# Tuning a helical minibinder against a SleB-domain cell wall hydrolase

The binder covers a largely hydrophobic surface on its target, a cell wall hydrolase SleB domain-containing protein. Leucines from the target's first helix lie beside a second helical stretch rich in aromatic and aliphatic side chains, and a loop extends the patch at one end.

Target sequence: MTLLEGLLWLTLNVYHEARSEPTVGQVAVALVTLNRANERHVPIKDIVKEPYQFSWTFQKNSYIPDDPKAFLQCMKSVYIALQTNDFTQGATHYHVDGITPYWASKYTYLNQFGSHKFYK

Starting binder, 80 residues: MSEEEKLEEKYEKFISEFMFYLFKALMKLMVKEFRRQSKKGSKKRKKKFKKLIKKYVEAYGKEQDLSKEEAKKLYKEILK

Computed backbone of the complex, before any changes:
Amino acid sequence: MTLLEGLLWLTLNVYHEARSEPTVGQVAVALVTLNRANERHVPIKDIVKEPYQFSWTFQKNSYIPDDPKAFLQCMKSVYIALQTNDFTQGATHYHVDGITPYWASKYTYLNQFGSHKFYK
Amino acid sequence: MSEEEKLEEKYEKFISEFMFYLFKALMKLMVKEFRRQSKKGSKKRKKKFKKLIKKYVEAYGKEQDLSKEEAKKLYKEILK
């Protein structure tokens, strides 16, 4: 798997998970994906395509985004994530505010960026 | 211009060039993936996809102040 394929999959994940979020929220989602890939020593694609981790990947629709402006913003956010210190403090999980998933009590709450709460 | 300002200008130019190559590379990968999935694809799907790539190039070109000629060249290069 090439670096460029990893960056494409990271950008696609940020797009589908956070395209409406402010830049800081998009960067935080990218960092979570990178943190998971690093923790497991696997390519980014494997984290993104992991069964039942991201709902958009097991839907049978095309992965190709239909909002170019949003994709470009997500691409920039991914670039920022590669250049910045991990301000999520090693986050590996997140959920949208207003929902409390079963696992949230098992992890340490770290911070909220945009409309997502981040945990490790 | 100060040395610090000269260094900042060099860094910004490098970032701009990198973002251009990243955008082009990601678009080419999307084209490759579309062609892989659409070996038996309809002429209508291929036309819709090319229109989408054109929208990508137009959005990027507006952001980067590309001329119409530069955007057209980039579009053709992405679809090569």

The binder's first helix lies across target Leu4, Leu8, Phe71, Met75 and Tyr79. Its second helix follows the target from Ile64 in the loop to Lys76. All structures and binding outcomes described here are computed predictions, not measurements. Each mutant is made from and compared with the template, meaning the best design so far.

## 1. L22M+Y56W

L22M+Y56W yields a binder predicted to grip the target far less firmly than the template. In the template, Leu22 on the first helix rests against target Leu7 and Met75. Tyr56 on the second hydrogen-bonds to the backbone of target Pro65 and leans on target Pro68 and Phe71.

The mutant cannot be placed reliably on the target. Tryptophan may be too bulky for the tyrosine's site and lacks its hydroxyl, but either substitution could be responsible. Neither is kept.

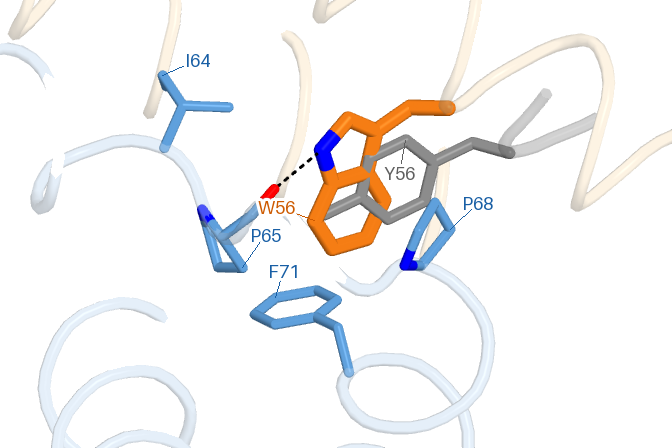
Y56W beside target Ile64, Pro65, Pro68 and Phe71, with the old side chain gray, the new one orange and target residues blue. These views use one predicted model apiece and draw its polar contacts as dashes; the discussion ignores those that don't recur across predictions.

## 2. L26E+M30W

The binder bearing L26E+M30W is expected to stick much worse than the template. Both original residues, on the first helix, touch target Leu8 and Phe71. Binder Glu26 keeps target Leu8 and Met75 but loses Phe71, while Trp30 trades target Leu8 for Ile64 and Pro65. Binder Met27 also leaves Phe71.

Burying a carboxylate among oily side chains is a plausible cost, although the larger tryptophan may contribute. The template stands.

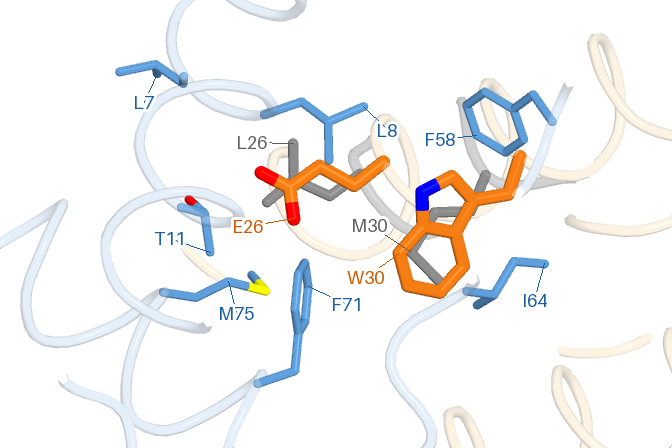
L26E+M30W with target Leu7, Leu8, Thr11, Phe58, Ile64, Phe71 and Met75.

## 3. L26F+F49Y

The L26F+F49Y variant is a stronger predicted binder than the template. Binder Phe26 retains the leucine's contacts with target Leu8 and Phe71 and exchanges Met75 for Pro65. On the second helix, Tyr49 sits against target Ile64 as the phenylalanine did.

The binder shifts, bringing its Tyr11 to target Tyr79 and its Phe18 to target Leu82, while some other contacts lapse. An aromatic ring at 26 may fill the hydrophobic site better, but the two effects cannot be separated. Both substitutions enter the template.

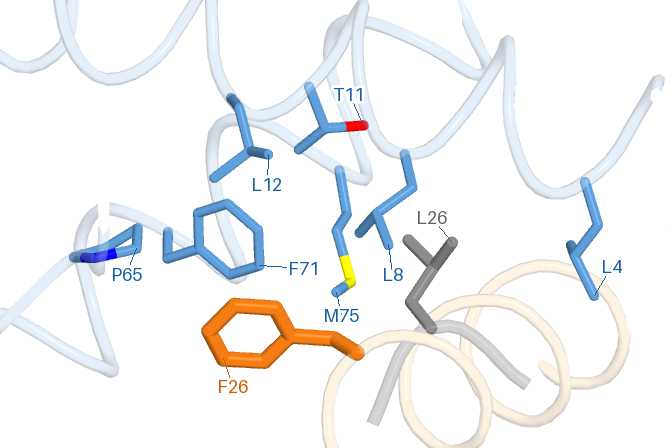
L26F among target Leu4, Leu8, Thr11, Leu12, Pro65, Phe71 and Met75.

## 4. M30N+S38H

It seems from the prediction that M30N+S38H binds far less strongly than the template. Binder Asn30 still meets target Ile64, as methionine did. Farther along the first helix, His38 reaches target Tyr63, whereas serine had no lasting partner.

Binder Leu52 and Tyr56 also gain target Ile64, but binder Phe18 and Met19 lose target Leu82 and Leu72, respectively. A polar amide may be a poor partner for isoleucine, and new contacts alone do not make a better design. The pair is discarded.

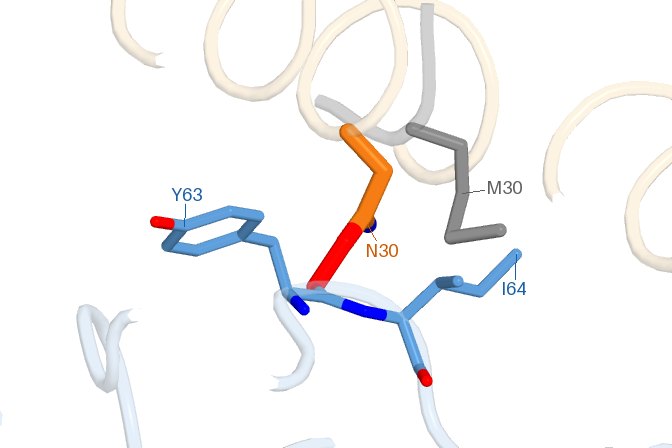
M30N near target Tyr63 and Ile64, with the old binder laid onto the new pose.

## 5. F18D+A25G

F18D+A25G likely leaves predicted complex formation about unchanged. On the first helix, Phe18 lies against target Leu7, Tyr79 and Leu82. Aspartate keeps only Tyr79 but adds a hydrogen bond to it. Binder Gly25 merely grazes target Leu4, where alanine made close contact.

The binder also moves, bringing its N-terminal end against target Val24 and Phe87. These gains may offset the lost packing. The template is retained.

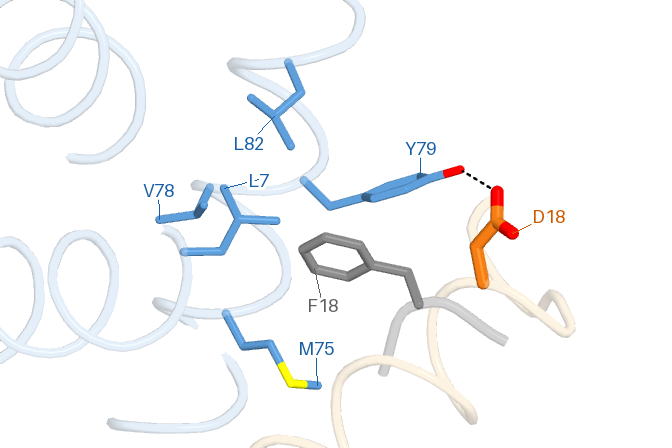
F18D with target Leu7, Met75, Val78, Tyr79 and Leu82.

## 6. Y11V+Y49F

Y11V+Y49F yields a binder modelled to grip less firmly than the template. Tyr11, early in the first helix, touches target Tyr79, whereas the shorter valine finds no consistent partner. Binder position 49 contacts target Ile64 with or without its hydroxyl.

In the shifted pose, binder Phe18 loses target Leu82 and several other contacts rearrange. Lost reach at position 11 is a reasonable explanation, though it is not tested alone. Neither substitution is carried forward.

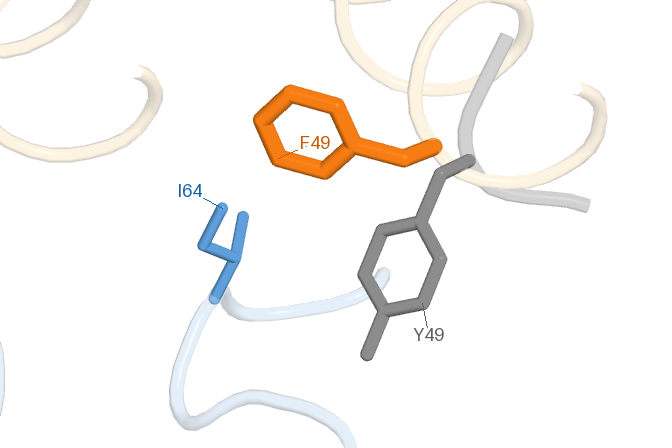
Y49F beside target Ile64.

## 7. L22N+Y49F

The binder bearing L22N+Y49F is predicted to stick about as well as the template. Binder Leu22 nestles against target Leu7, Leu8 and Met75, while asparagine only brushes Leu4 and Met75. Binder Phe49 stays on target Ile64.

A shift takes binder Tyr11 from target Tyr79 to Gln83 and Thr84, and binder Leu7 to target Val24, perhaps compensating. Tolerance of Y49F here points toward Y11V as the previous mutant's problem. The template stays.

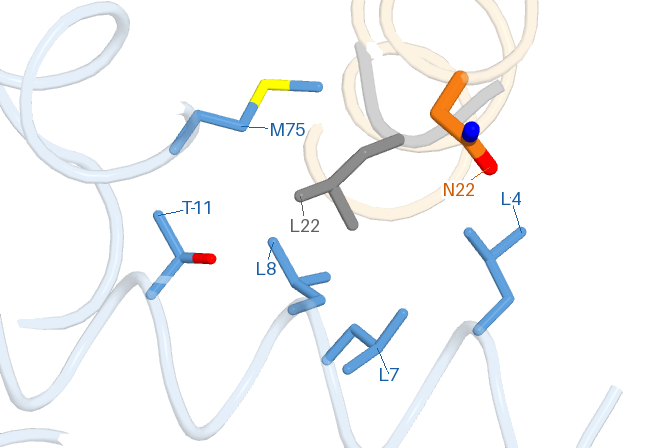
L22N with target Leu4, Leu7, Leu8, Thr11 and Met75.

## 8. I15L+E33N

The I15L+E33N variant is computed to be a stronger binder than the template. Both positions lie on the first helix. Leu15 touches target Lys76 and Tyr79, just as isoleucine did. Binder Glu33 had no stable contact, and Asn33 only skims target Trp56 and Ile64.

These contacts do not explain the gain. Leucine's greater preference for helices could help, as could removing a charge near hydrophobic residues. Both substitutions join the template.

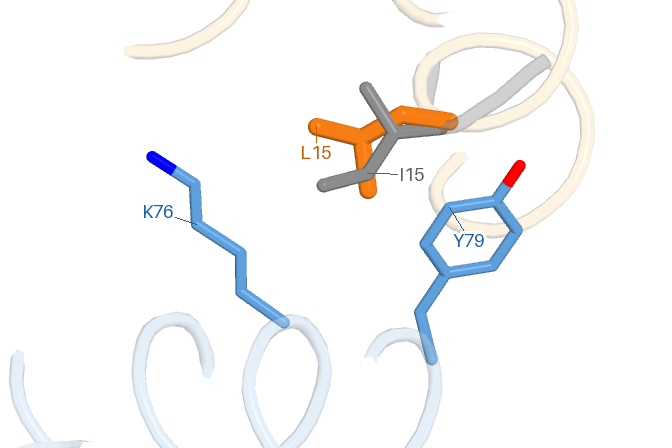
I15L beside target Lys76 and Tyr79.

## 9. L22M+Y56N

In the model, L22M+Y56N seems to bind less strongly than the template. Binder Met22 keeps target Leu7 and gains Leu4, but gives up Leu8 and Met75. Binder Asn56 preserves the hydrogen bond to target Pro65 and the contact with Pro68, yet no longer reaches Phe71.

This suggests that the ring of Tyr56 matters in addition to its hydrogen bond, although Met22 may share the blame. Both substitutions are dropped.

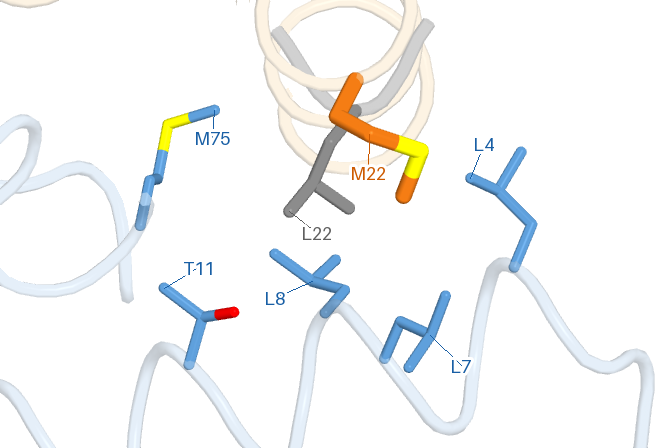
L22M near target Leu4, Leu7, Leu8, Thr11 and Met75.

## 10. L22E+Y60D

L22E+Y60D is predicted to strongly disfavor complex formation. Of the leucine's three partners, binder Glu22 keeps only a glancing contact with target Met75. On the second helix, Tyr60 covers target Leu72, while aspartate makes no lasting contact.

The binder adopts a different pose. Two carboxylates probably fit poorly against this nonpolar surface, which cannot replace the water they would shed. The template is unchanged.

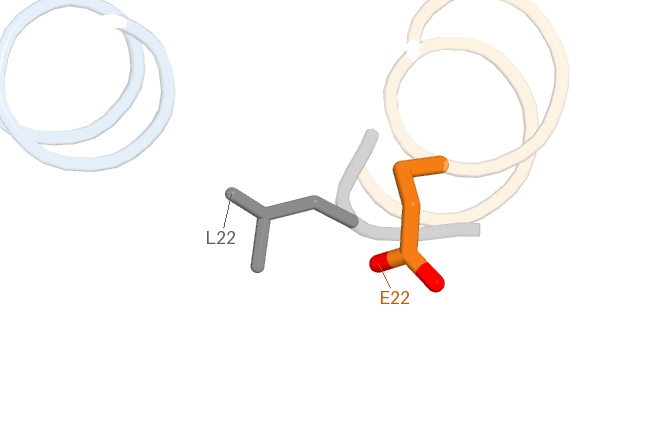
L22E with the old binder laid onto the new pose and no target residue close enough to draw.

## 11. Y11F+L22M

Y11F+L22M yields a binder expected to grip about as firmly as the template. Binder Phe11 keeps the contact with target Tyr79, suggesting that the hydroxyl is dispensable. This time Met22 retains target Leu7, Leu8 and Met75 and adds Leu4, while binder Phe23 and Tyr60 lose target Leu72.

Because methionine is tolerated here, the substitutions at 56 become the likelier causes of the losses in mutants 1 and 9. The template is kept.

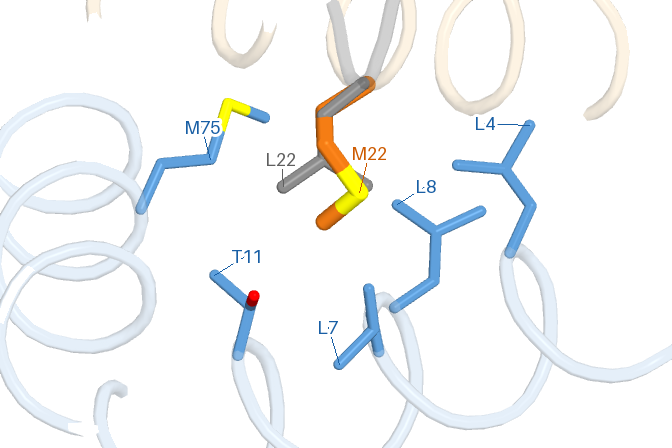
L22M among target Leu4, Leu7, Leu8, Thr11 and Met75.

## 12. Y21I+K55R

The binder bearing Y21I+K55R is modelled to stick about as well as the template. On the first helix, Ile21 settles against target Leu4, which tyrosine hardly reached. On the second, Arg55 firms up lysine's faint contact with target Pro68 and hydrogen-bonds to the backbone of target Asp66.

Binder Tyr49, however, loses target Ile64. That loss may cancel the gains, or these edge contacts may be worth little. Neither substitution is adopted.

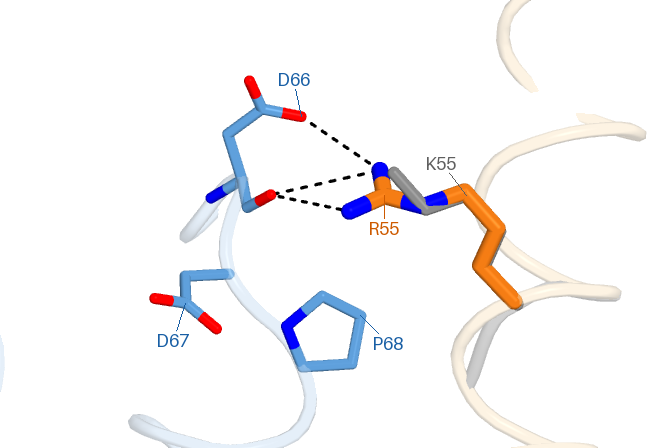
K55R beside target Asp66, Asp67 and Pro68.

## 13. Y11W+F23D

The Y11W+F23D variant is a far weaker predicted binder than the template. In the template's first helix, Tyr11 meets target Tyr79 and Phe23 meets target Leu72. No dependable pose emerges for the mutant.

A charge in the middle of the hydrophobic face is the more obvious suspect, though tryptophan's bulk cannot be excluded. The pair is set aside.

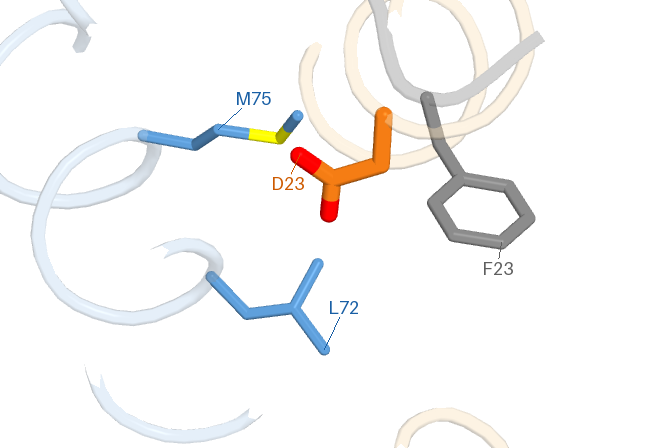
F23D near target Leu72 and Met75, with the mutant laid onto the template's pose.

## 14. Y11F+K55R

It seems that Y11F+K55R binds about as strongly as the template in the prediction. Binder Phe11 again takes tyrosine's place against target Tyr79. Binder Arg55 again bonds to the backbone of target Asp66 and presses on Pro68 more fully than lysine.

With no loss elsewhere this time, the extra hydrogen bond appears to add little, perhaps because water competes for it. The template remains.

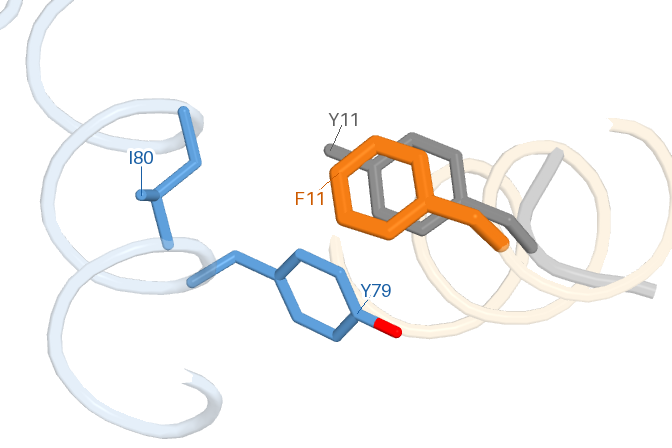
Y11F with target Tyr79 and Ile80.

## 15. F26H+M30I

F26H+M30I is computed to disfavor complex formation by a wide margin. In the current template, Phe26 lies among target Leu8, Trp56 and Phe71, and Met30 touches target Ile64. The mutant's placement is too uncertain to assign contacts.

Histidine keeps a ring but is much more polar, and branched isoleucine lacks methionine's flexible reach. Either could disturb this cluster, and neither is kept.

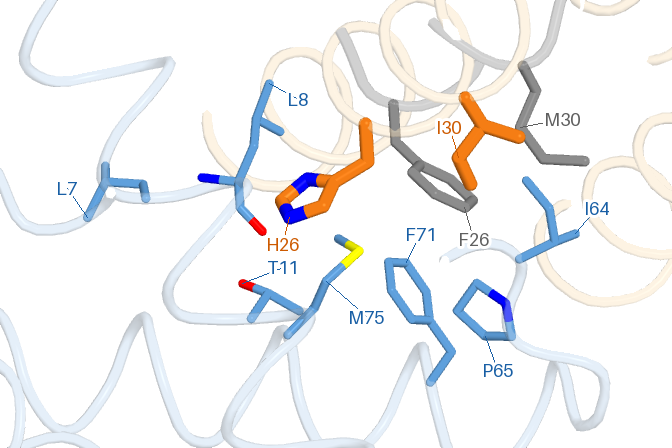
F26H+M30I with target Leu7, Leu8, Thr11, Ile64, Pro65, Phe71 and Met75.

## 16. F26W+E63Q

F26W+E63Q yields a binder whose predicted grip roughly matches the template's. Binder Trp26 keeps target Leu8 and Phe71, leaves Trp56, and adds Leu12, Ile64, Pro65 and Met75. On the second helix, Gln63 forfeits glutamate's salt bridge to target Lys76 and only grazes target Leu72.

The site evidently has room for a larger ring. Its broader packing may balance the lost charge pair, or both effects may be small. The template stands.

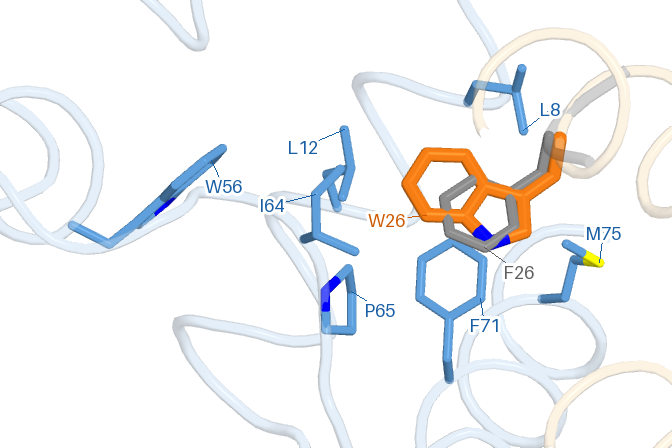
F26W among target Leu8, Leu12, Trp56, Ile64, Pro65, Phe71 and Met75.

## 17. N33V+Y56S

The binder bearing N33V+Y56S is predicted to stick far worse than the template. Binder Asn33 has only marginal contacts with target Trp56 and Ile64, whereas Tyr56 engages target Pro65, Pro68 and Phe71. The mutant has no trustworthy pose.

Serine is probably too short to replace tyrosine, in line with the other losses involving position 56, although valine's effect is not isolated. Neither substitution is retained.

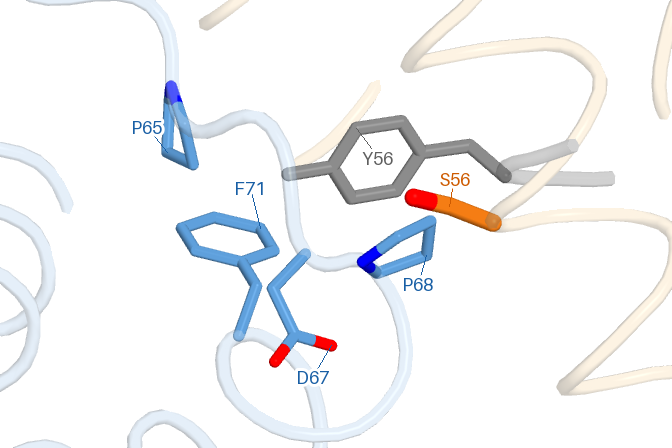
Y56S beside target Pro65, Asp67, Pro68 and Phe71.

## The resulting design

The best design is mutant 8, which carries I15L+L26F+E33N+F49Y relative to the start and is predicted to bind far better than it, with a confidently modelled interface.

Final sequence: MSEEEKLEEKYEKFLSEFMFYLFKAFMKLMVKNFRRQSKKGSKKRKKKYKKLIKKYVEAYGKEQDLSKEEAKKLYKEILK

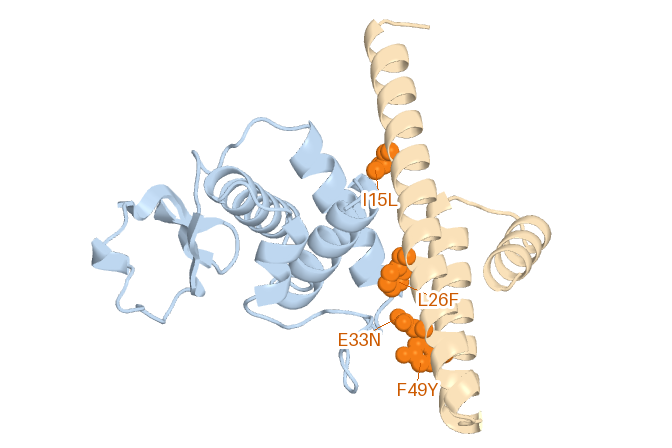
The whole final complex, with the target pale blue, the binder pale orange and the side chains that differ from the start as orange spheres.

## What this target wants from a binder

The predictions favor a long hydrophobic face on the binder's first helix. At one end, Tyr11, Leu15 and Phe18 gather around target Tyr79, and phenylalanine also serves at 11. In the middle, Met19, Leu22 and Phe23 cover target Leu72 and Met75. Position 26 appears to suit a large hydrophobic ring against target Leu8 and Phe71, with binder Met30 nearby on target Ile64.

On the second helix, the predictions favor Tyr56, which combines a backbone hydrogen bond to target Pro65 with packing against Pro68 and Phe71. Every mutant that replaces it fares worse. Aromatic residues at binder positions 49 and 60 cover target Ile64 and Leu72, while the salt bridge from binder Glu63 can be given up in at least one setting.

The models argue against acidic residues at binder positions 23 and 26, or at 22 and 60 together, and against polar replacements at 26 and 30, though each of these lessons rests on paired substitutions. Polarity is sometimes tolerated, as with Asp18 or Asn22, where the binder shifts and finds other contacts. Overall, the predictions favor preserving the hydrophobic center and Tyr56 over adding contacts at the rim.